# Designing a minibinder for a DUF1330 domain-containing protein

The target is a DUF1330 domain-containing protein from Cyanophyceae.

Target sequence: MSTIMITVGNLAENGAESLERYAQGVIPLLEQAGVKILGRYQGIEALVGEHPFDLVAVMEFPSLEAMKQFLASDAYGAMIPDRERAFKYLRTFACNTL

Starting binder sequence: SEQTALDILFLLAVYAVVAARRVAAGREARLPDPERVQSLIERYVSDSPRRKADLRRIYESALAELEESGRDSPSARELRRFIERMLAALEQ

All structures and binding outcomes here are computer predictions, not measurements.

## 1. Y15N + R27T

Does Y15N + R27T give the binder better predicted affinity than the starting design has?

Result: No, far poorer. In the starting design, Tyr15 on the binder's first helix rests against target Leu11 and Ala16, and the binder's loop residue Arg27 forms a salt bridge with target Glu13. The substitutions remove a ring and a charge, and the candidate cannot be placed reliably on the target. Either loss could be responsible.

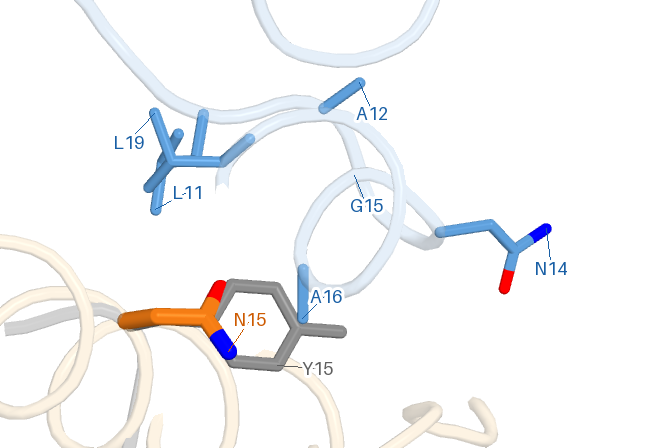
Y15N near target Leu11, Ala16 and Leu19, with the old side chain gray, the new one orange and target residues blue. Dashes in these pictures mark polar contacts in a single prediction; the description keeps to bonds found in a majority of the models.

## 2. R30E

Is R30E harmful or helpful to predicted binding?

Result: Helpful, apparently, and this candidate becomes the running best. In the binder's loop, Arg30 touches target Asn14 and forms a salt bridge with Glu17. Glu30 gives up that bridge and sits near Glu17's like charge, but lies against target Asn14 and Ala16 and hydrogen-bonds to the backbone of Glu13, Gly15 and Ala16. A shorter side chain without positive charge may suit this stretch of target backbone better.

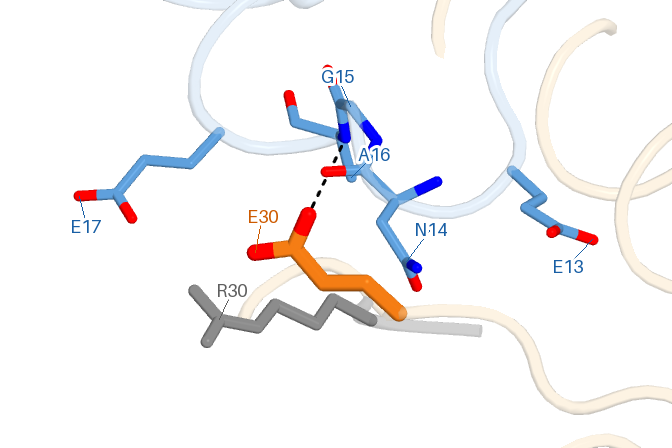
R30E beside target residues Glu13 through Glu17.

## 3. E30S

Would the E30S variant be expected to bind less well than the running best?

Result: No, about as well, and Glu30 stays. Ser30 touches and hydrogen-bonds to target Asn14, giving up the other bonds to that backbone but also escaping the repulsion from Glu17. These effects may cancel, or the earlier gain may owe more to removing arginine than to adding glutamate.

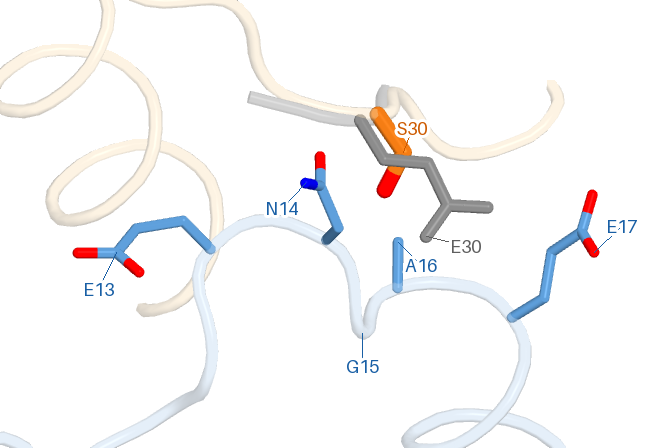
E30S beside target residues Glu13 through Glu17.

## 4. L12F + R22K

Does the L12F + R22K variant hold on to the target more tightly in the model?

Result: Seemingly not; its grip loosens. On the binder's first helix, Leu12 only grazes the target, whereas Phe12 presses against target Glu20. Lys22 still touches target Glu13 but lacks Arg22's salt bridge, and remains near the like-charged target Lys88. The missing bridge or the bulkier ring could explain the drop.

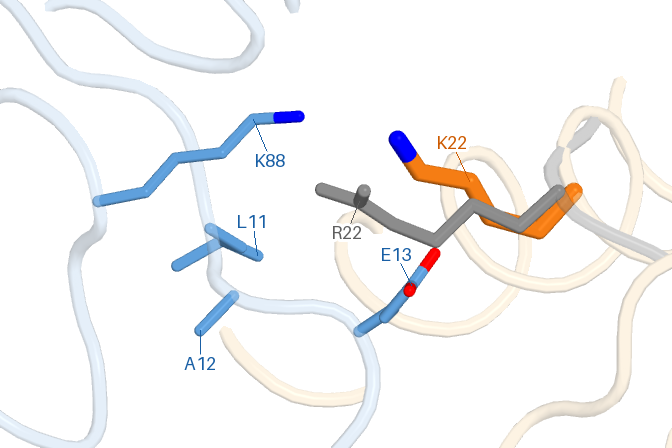
R22K with target Leu11, Ala12, Glu13 and Lys88.

## 5. Y15W + R22M

Does predicted binding rise after Y15W + R22M?

Result: No, it falls sharply. Binder Trp15 keeps contact with target Leu11 and Ala16, but loses tyrosine's contacts with Glu13 and Leu19, including a hydrogen bond to the Glu13 backbone. Uncharged Met22 touches target Glu13 without a salt bridge, and binder Glu30 loses its hold on target Ala16. Both substitutions remove a polar link to Glu13, so their effects cannot be separated.

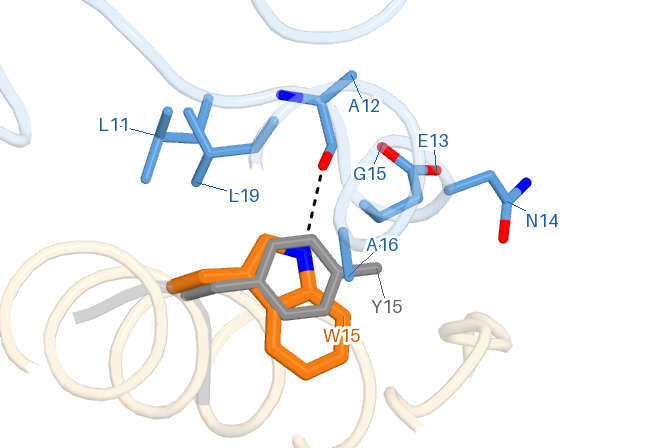
Y15W with target Leu11, Glu13, Ala16 and Leu19.

## 6. V18W

Is V18W bad news for predicted binding?

Result: Yes, it's bad news. Val18, on the binder's first helix, sits against target Leu11 and Asp54. Trp18 also reaches Ala12 and Glu13 and hydrogen-bonds to Asp54. New contacts appear elsewhere, but binder Val14 parts from target Asp54, and binder Tyr15 no longer packs against target Glu13. The large ring probably unsettles its neighbors, so added contact need not mean a better fit.

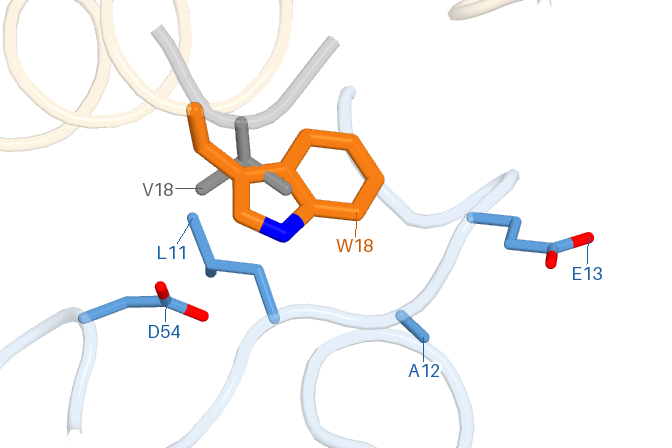
V18W with target Leu11, Ala12, Glu13 and Asp54.

## 7. L11N

Does L11N give the binder better predicted affinity than the running best has?

Result: Yes, better affinity, and L11N joins R30E in the running best. The binder's Leu11, on its first helix, contacts target Leu19 and Leu55. Asn11 keeps Leu19 and trades Leu55 for a hydrogen bond to target Arg40. Binder Gln3 and Thr4 gain contacts with target Ile27 and Gln24, respectively, while binder Tyr15 and Glu30 give up a little contact. A polar amide may suit the spot beside Arg40 better than a hydrocarbon does.

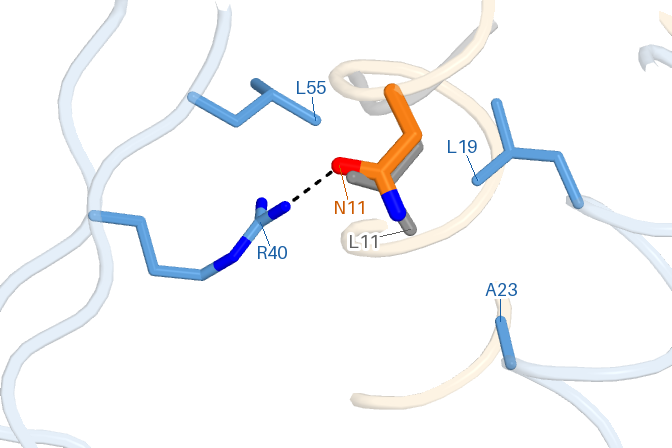
L11N with target Leu19, Ala23, Arg40 and Leu55.

## 8. Y15L

Is Y15L harmful or helpful to predicted binding?

Result: Very harmful, apparently. Binder Tyr15 lies against target Glu13 and Ala16 and hydrogen-bonds to the Glu13 backbone. Leu15 touches target Leu11 and Ala16, but its side chain cannot form that bond. A new hydrogen bond from binder Arg21 to the backbone of target Ile44 does not compensate. This lone substitution shows that tyrosine matters here, perhaps for both its shape and its hydroxyl.

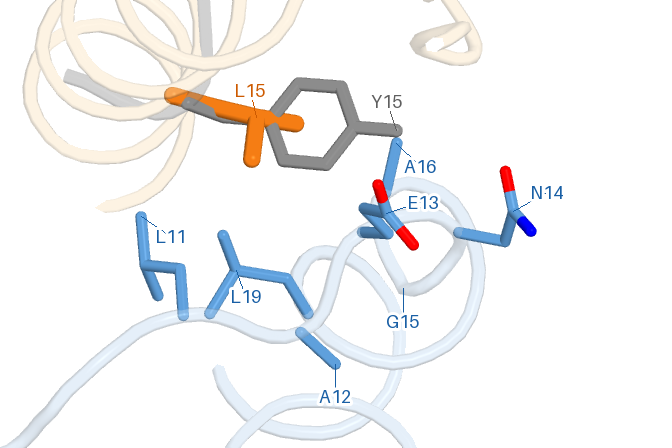
Y15L with target Leu11, Glu13, Ala16 and Leu19.

## 9. Y15R

Would the Y15R variant be expected to bind less well than the running best?

Result: Yes, much less well. Binder Arg15 preserves the hydrogen bond to the target's Glu13 backbone, adds another to Ala12, and touches Leu11, Ala16 and Leu19. However, binder Ile8 loses target Gln24, and binder Val18 loses target Leu11. Hydrogen bonding alone seems insufficient: a flexible, charged chain may be a poor stand-in for tyrosine's rigid, neutral ring.

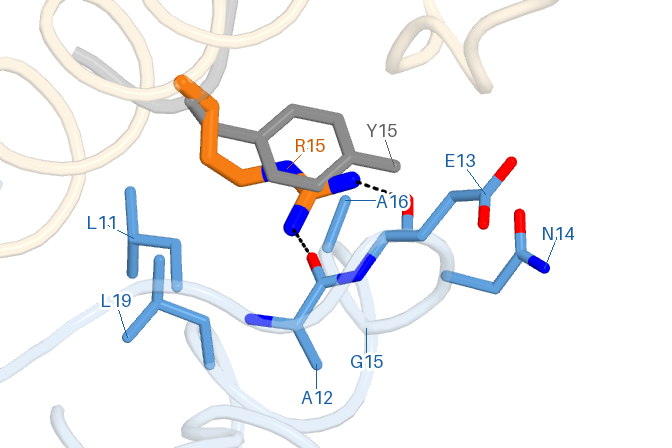
Y15R with target Leu11, Ala12, Glu13, Ala16 and Leu19.

## 10. D7K + E30K

Does the D7K + E30K variant hold on to the target more tightly in the model?

Result: Seemingly not; its grip loosens greatly, and no dependable bound structure emerges. Asp7, on the binder's first helix, touches target Ala23 and Ile27 and forms a salt bridge with Arg40, which lysine would probably repel. Lys30 returns a long, positive side chain to the loop position where glutamate improves on arginine. Either charge reversal could contribute.

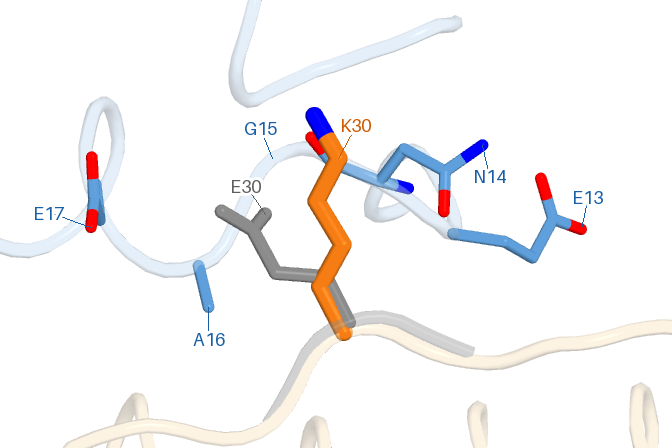
E30K near target Glu13 through Glu17, with the variant laid onto the earlier design's pose.

## 11. I8L

Does predicted binding rise after I8L?

Result: No, it falls steeply. Ile8, on the binder's first helix, nestles against Glu20 and Gln24 of a target helix. Leu8 keeps Glu20 but exchanges Gln24 for Ala23, and binder Ser1 gains a hydrogen bond to target Glu31. These modest shifts do not explain so large a drop, though isoleucine's branch near the backbone may matter for the fit.

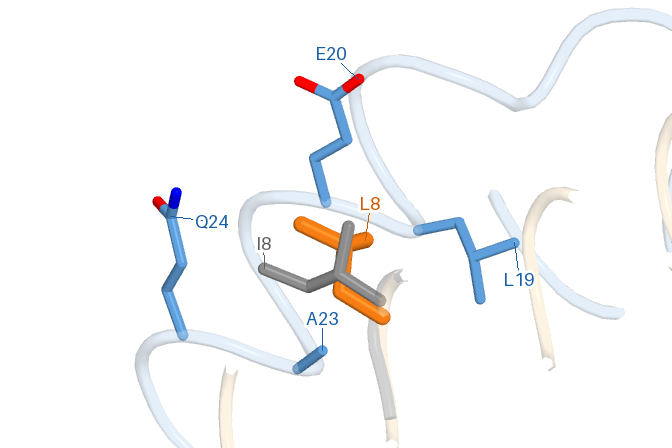
I8L with target Leu19, Glu20, Ala23 and Gln24.

## 12. L12E

Is L12E bad news for predicted binding?

Result: Yes, very bad news. Binder Leu12 only brushes target Ala16 and Leu19. Glu12 makes no lasting contact, and the binder docks differently. So little direct contact cannot account for the loss; leucine may support the binder's own fold, or a negative charge may be unwelcome near the target's acidic helix.

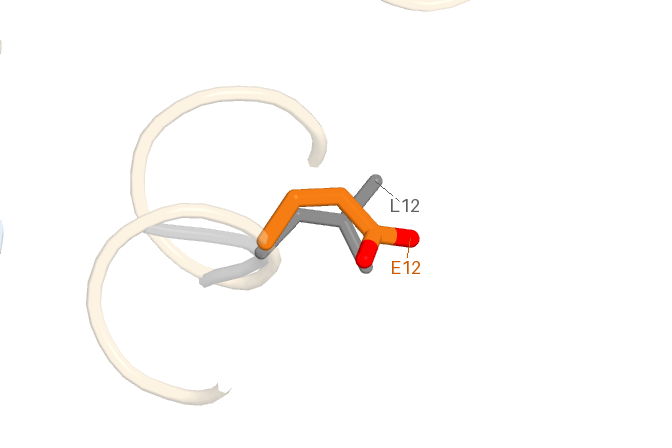
L12E with the old binder laid onto the new pose and no target residue near enough to draw.

## 13. D7T + F10Y

Does D7T + F10Y give the binder better predicted affinity than the running best has?

Result: Yes, better affinity, and both substitutions enter the running best. Binder Thr7 keeps aspartate's contacts with target Ala23 and Ile27 and replaces the salt bridge to Arg40 with a hydrogen bond. Tyr10, on the same binder helix, only skims target Arg40, as Phe10 does. Binder Gln3 gains a hydrogen bond to Arg40 while binder Asn11 loses its own. Threonine may suit this partly nonpolar patch, but neither substitution is tested alone.

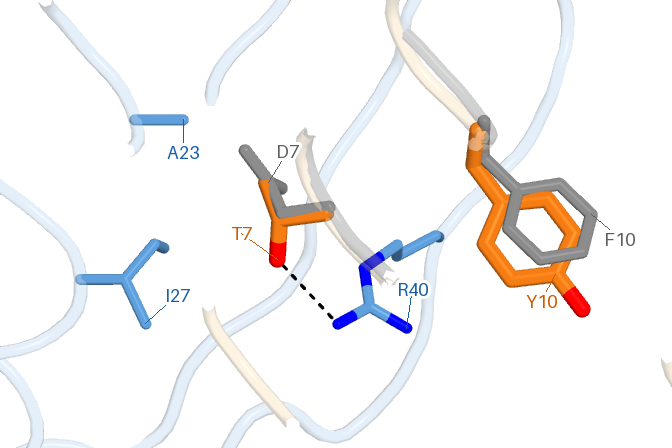
D7T + F10Y with target Ala23, Ile27 and Arg40.

## 14. E28N

Is E28N harmful or helpful to predicted binding?

Result: Neither, apparently, so Glu28 stays. Both glutamate and asparagine at this binder loop position make only glancing contact with target Asn14. The charge probably matters little so far out on the rim.

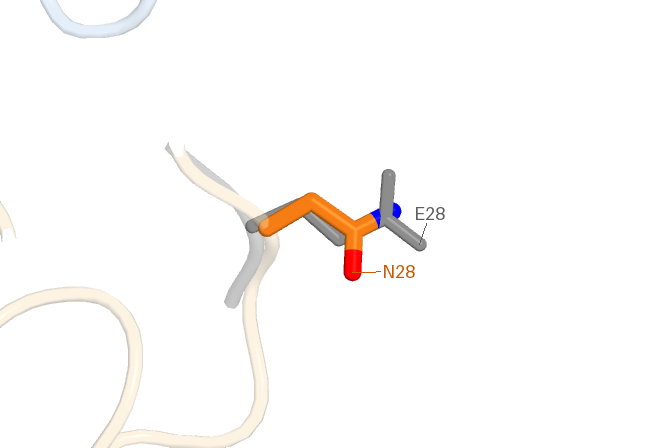
E28N, with no target residue near enough to draw.

## 15. I8Y + V18F

Would the I8Y + V18F variant be expected to bind less well than the running best?

Result: Yes, far less well. Binder Tyr8 keeps target Glu20 but trades Gln24 for Leu19, while binder Phe18 keeps target Asp54 and loses Leu11. Contacts shift along the helix, and the binder's loop loosens: Glu30 loses a hydrogen bond to target Asn14, and Pro32 leaves target Ala16. The rings may be too bulky for these sites, although their separate effects are unknown.

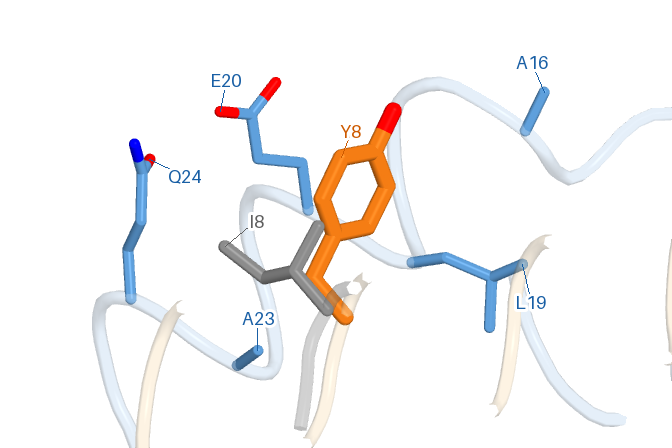
I8Y with target Ala16, Leu19, Glu20, Ala23 and Gln24.

## 16. I58V

Does the I58V variant hold on to the target more tightly in the model?

Result: Seemingly not; its grip stays similar, and Ile58 remains. On the binder's third helix, isoleucine and valine both reach target Gln42, so the slightly smaller side chain appears sufficient. Binder Tyr10 settles against target Arg40 with no clear benefit.

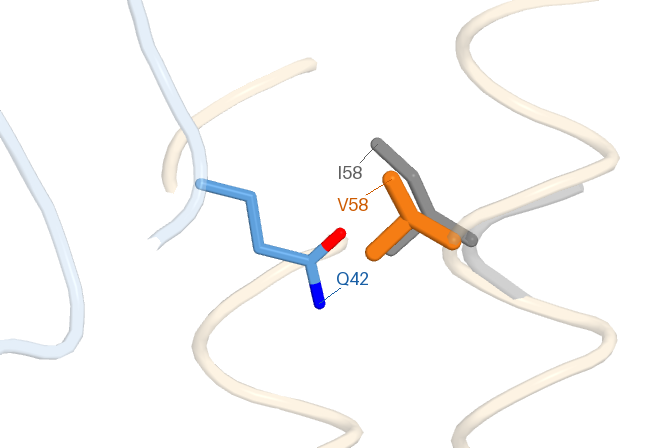
I58V beside target Gln42.

## 17. R36S

Does predicted binding rise after R36S?

Result: No, it stays roughly flat, and Arg36 is retained. From the binder's second helix, Arg36 forms a salt bridge with target Glu20, which Ser36 hardly reaches. The bridge seems dispensable, perhaps because water competes well for these charges.

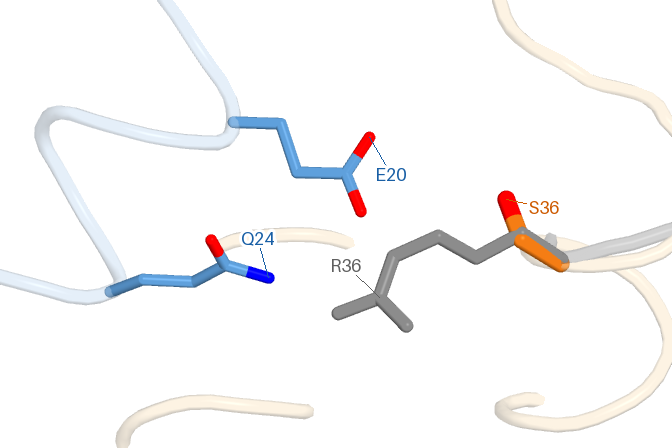
R36S with target Glu20 and Gln24.

## 18. L31I

Is L31I bad news for predicted binding?

Result: No, neither good nor bad, and Leu31 stays. Neither side chain at this binder loop position touches the target consistently, which probably explains the tolerance. Neighboring Glu30 gains a hydrogen bond to the backbone of target Glu17 with little effect.

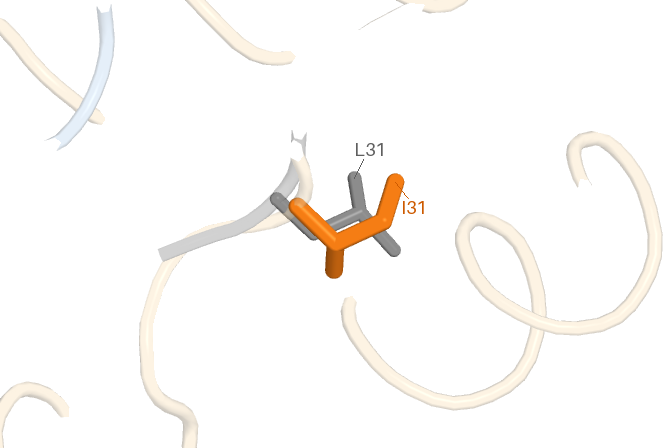
L31I, with no target residue near enough to draw.

## What this target wants from a binder

The best design overall is candidate 13, carrying D7T + F10Y + L11N + R30E. It is predicted to bind far better than the starting design, and its interface is modelled with confidence.

Final binder sequence: SEQTALTILYNLAVYAVVAARRVAAGREAELPDPERVQSLIERYVSDSPRRKADLRRIYESALAELEESGRDSPSARELRRFIERMLAALEQ

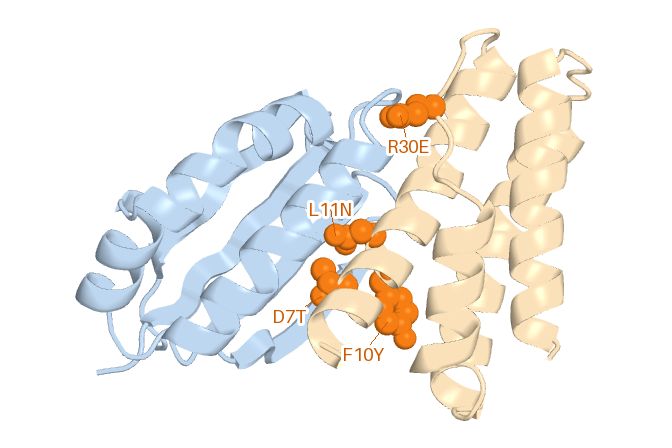
The final complex, with the target pale blue, the binder pale orange and side chains that differ from the start as orange spheres.

The binder's first helix carries most of the interface. The predictions favor Tyr15, with its ring against target Leu11, Glu13 and Ala16 and a hydrogen bond to the Glu13 backbone. They also favor compact, branched side chains at binder positions 8 and 18: isoleucine against target Glu20 and Gln24, and valine against target Leu11 and Asp54. Binder Val14, never varied, covers target Gln42, Asp54 and Leu55.

Near target Arg40, the predictions favor neutral, polar binder residues: Asn11, and Thr7 in combination with Tyr10. At binder position 30, glutamate is preferred to arginine against the target's Glu13 to Ala16 stretch, and serine does about as well. Binder Arg22, with its salt bridge to target Glu13, is worth keeping, although it is only replaced alongside other substitutions. Binder positions 28, 31, 36 and 58 tolerate the changes tried.

The predictions argue against replacing binder Tyr15, swapping Ile8 even for leucine, placing a large ring at position 18, putting glutamate in place of Leu12, or introducing lysines at positions 7 and 30 together.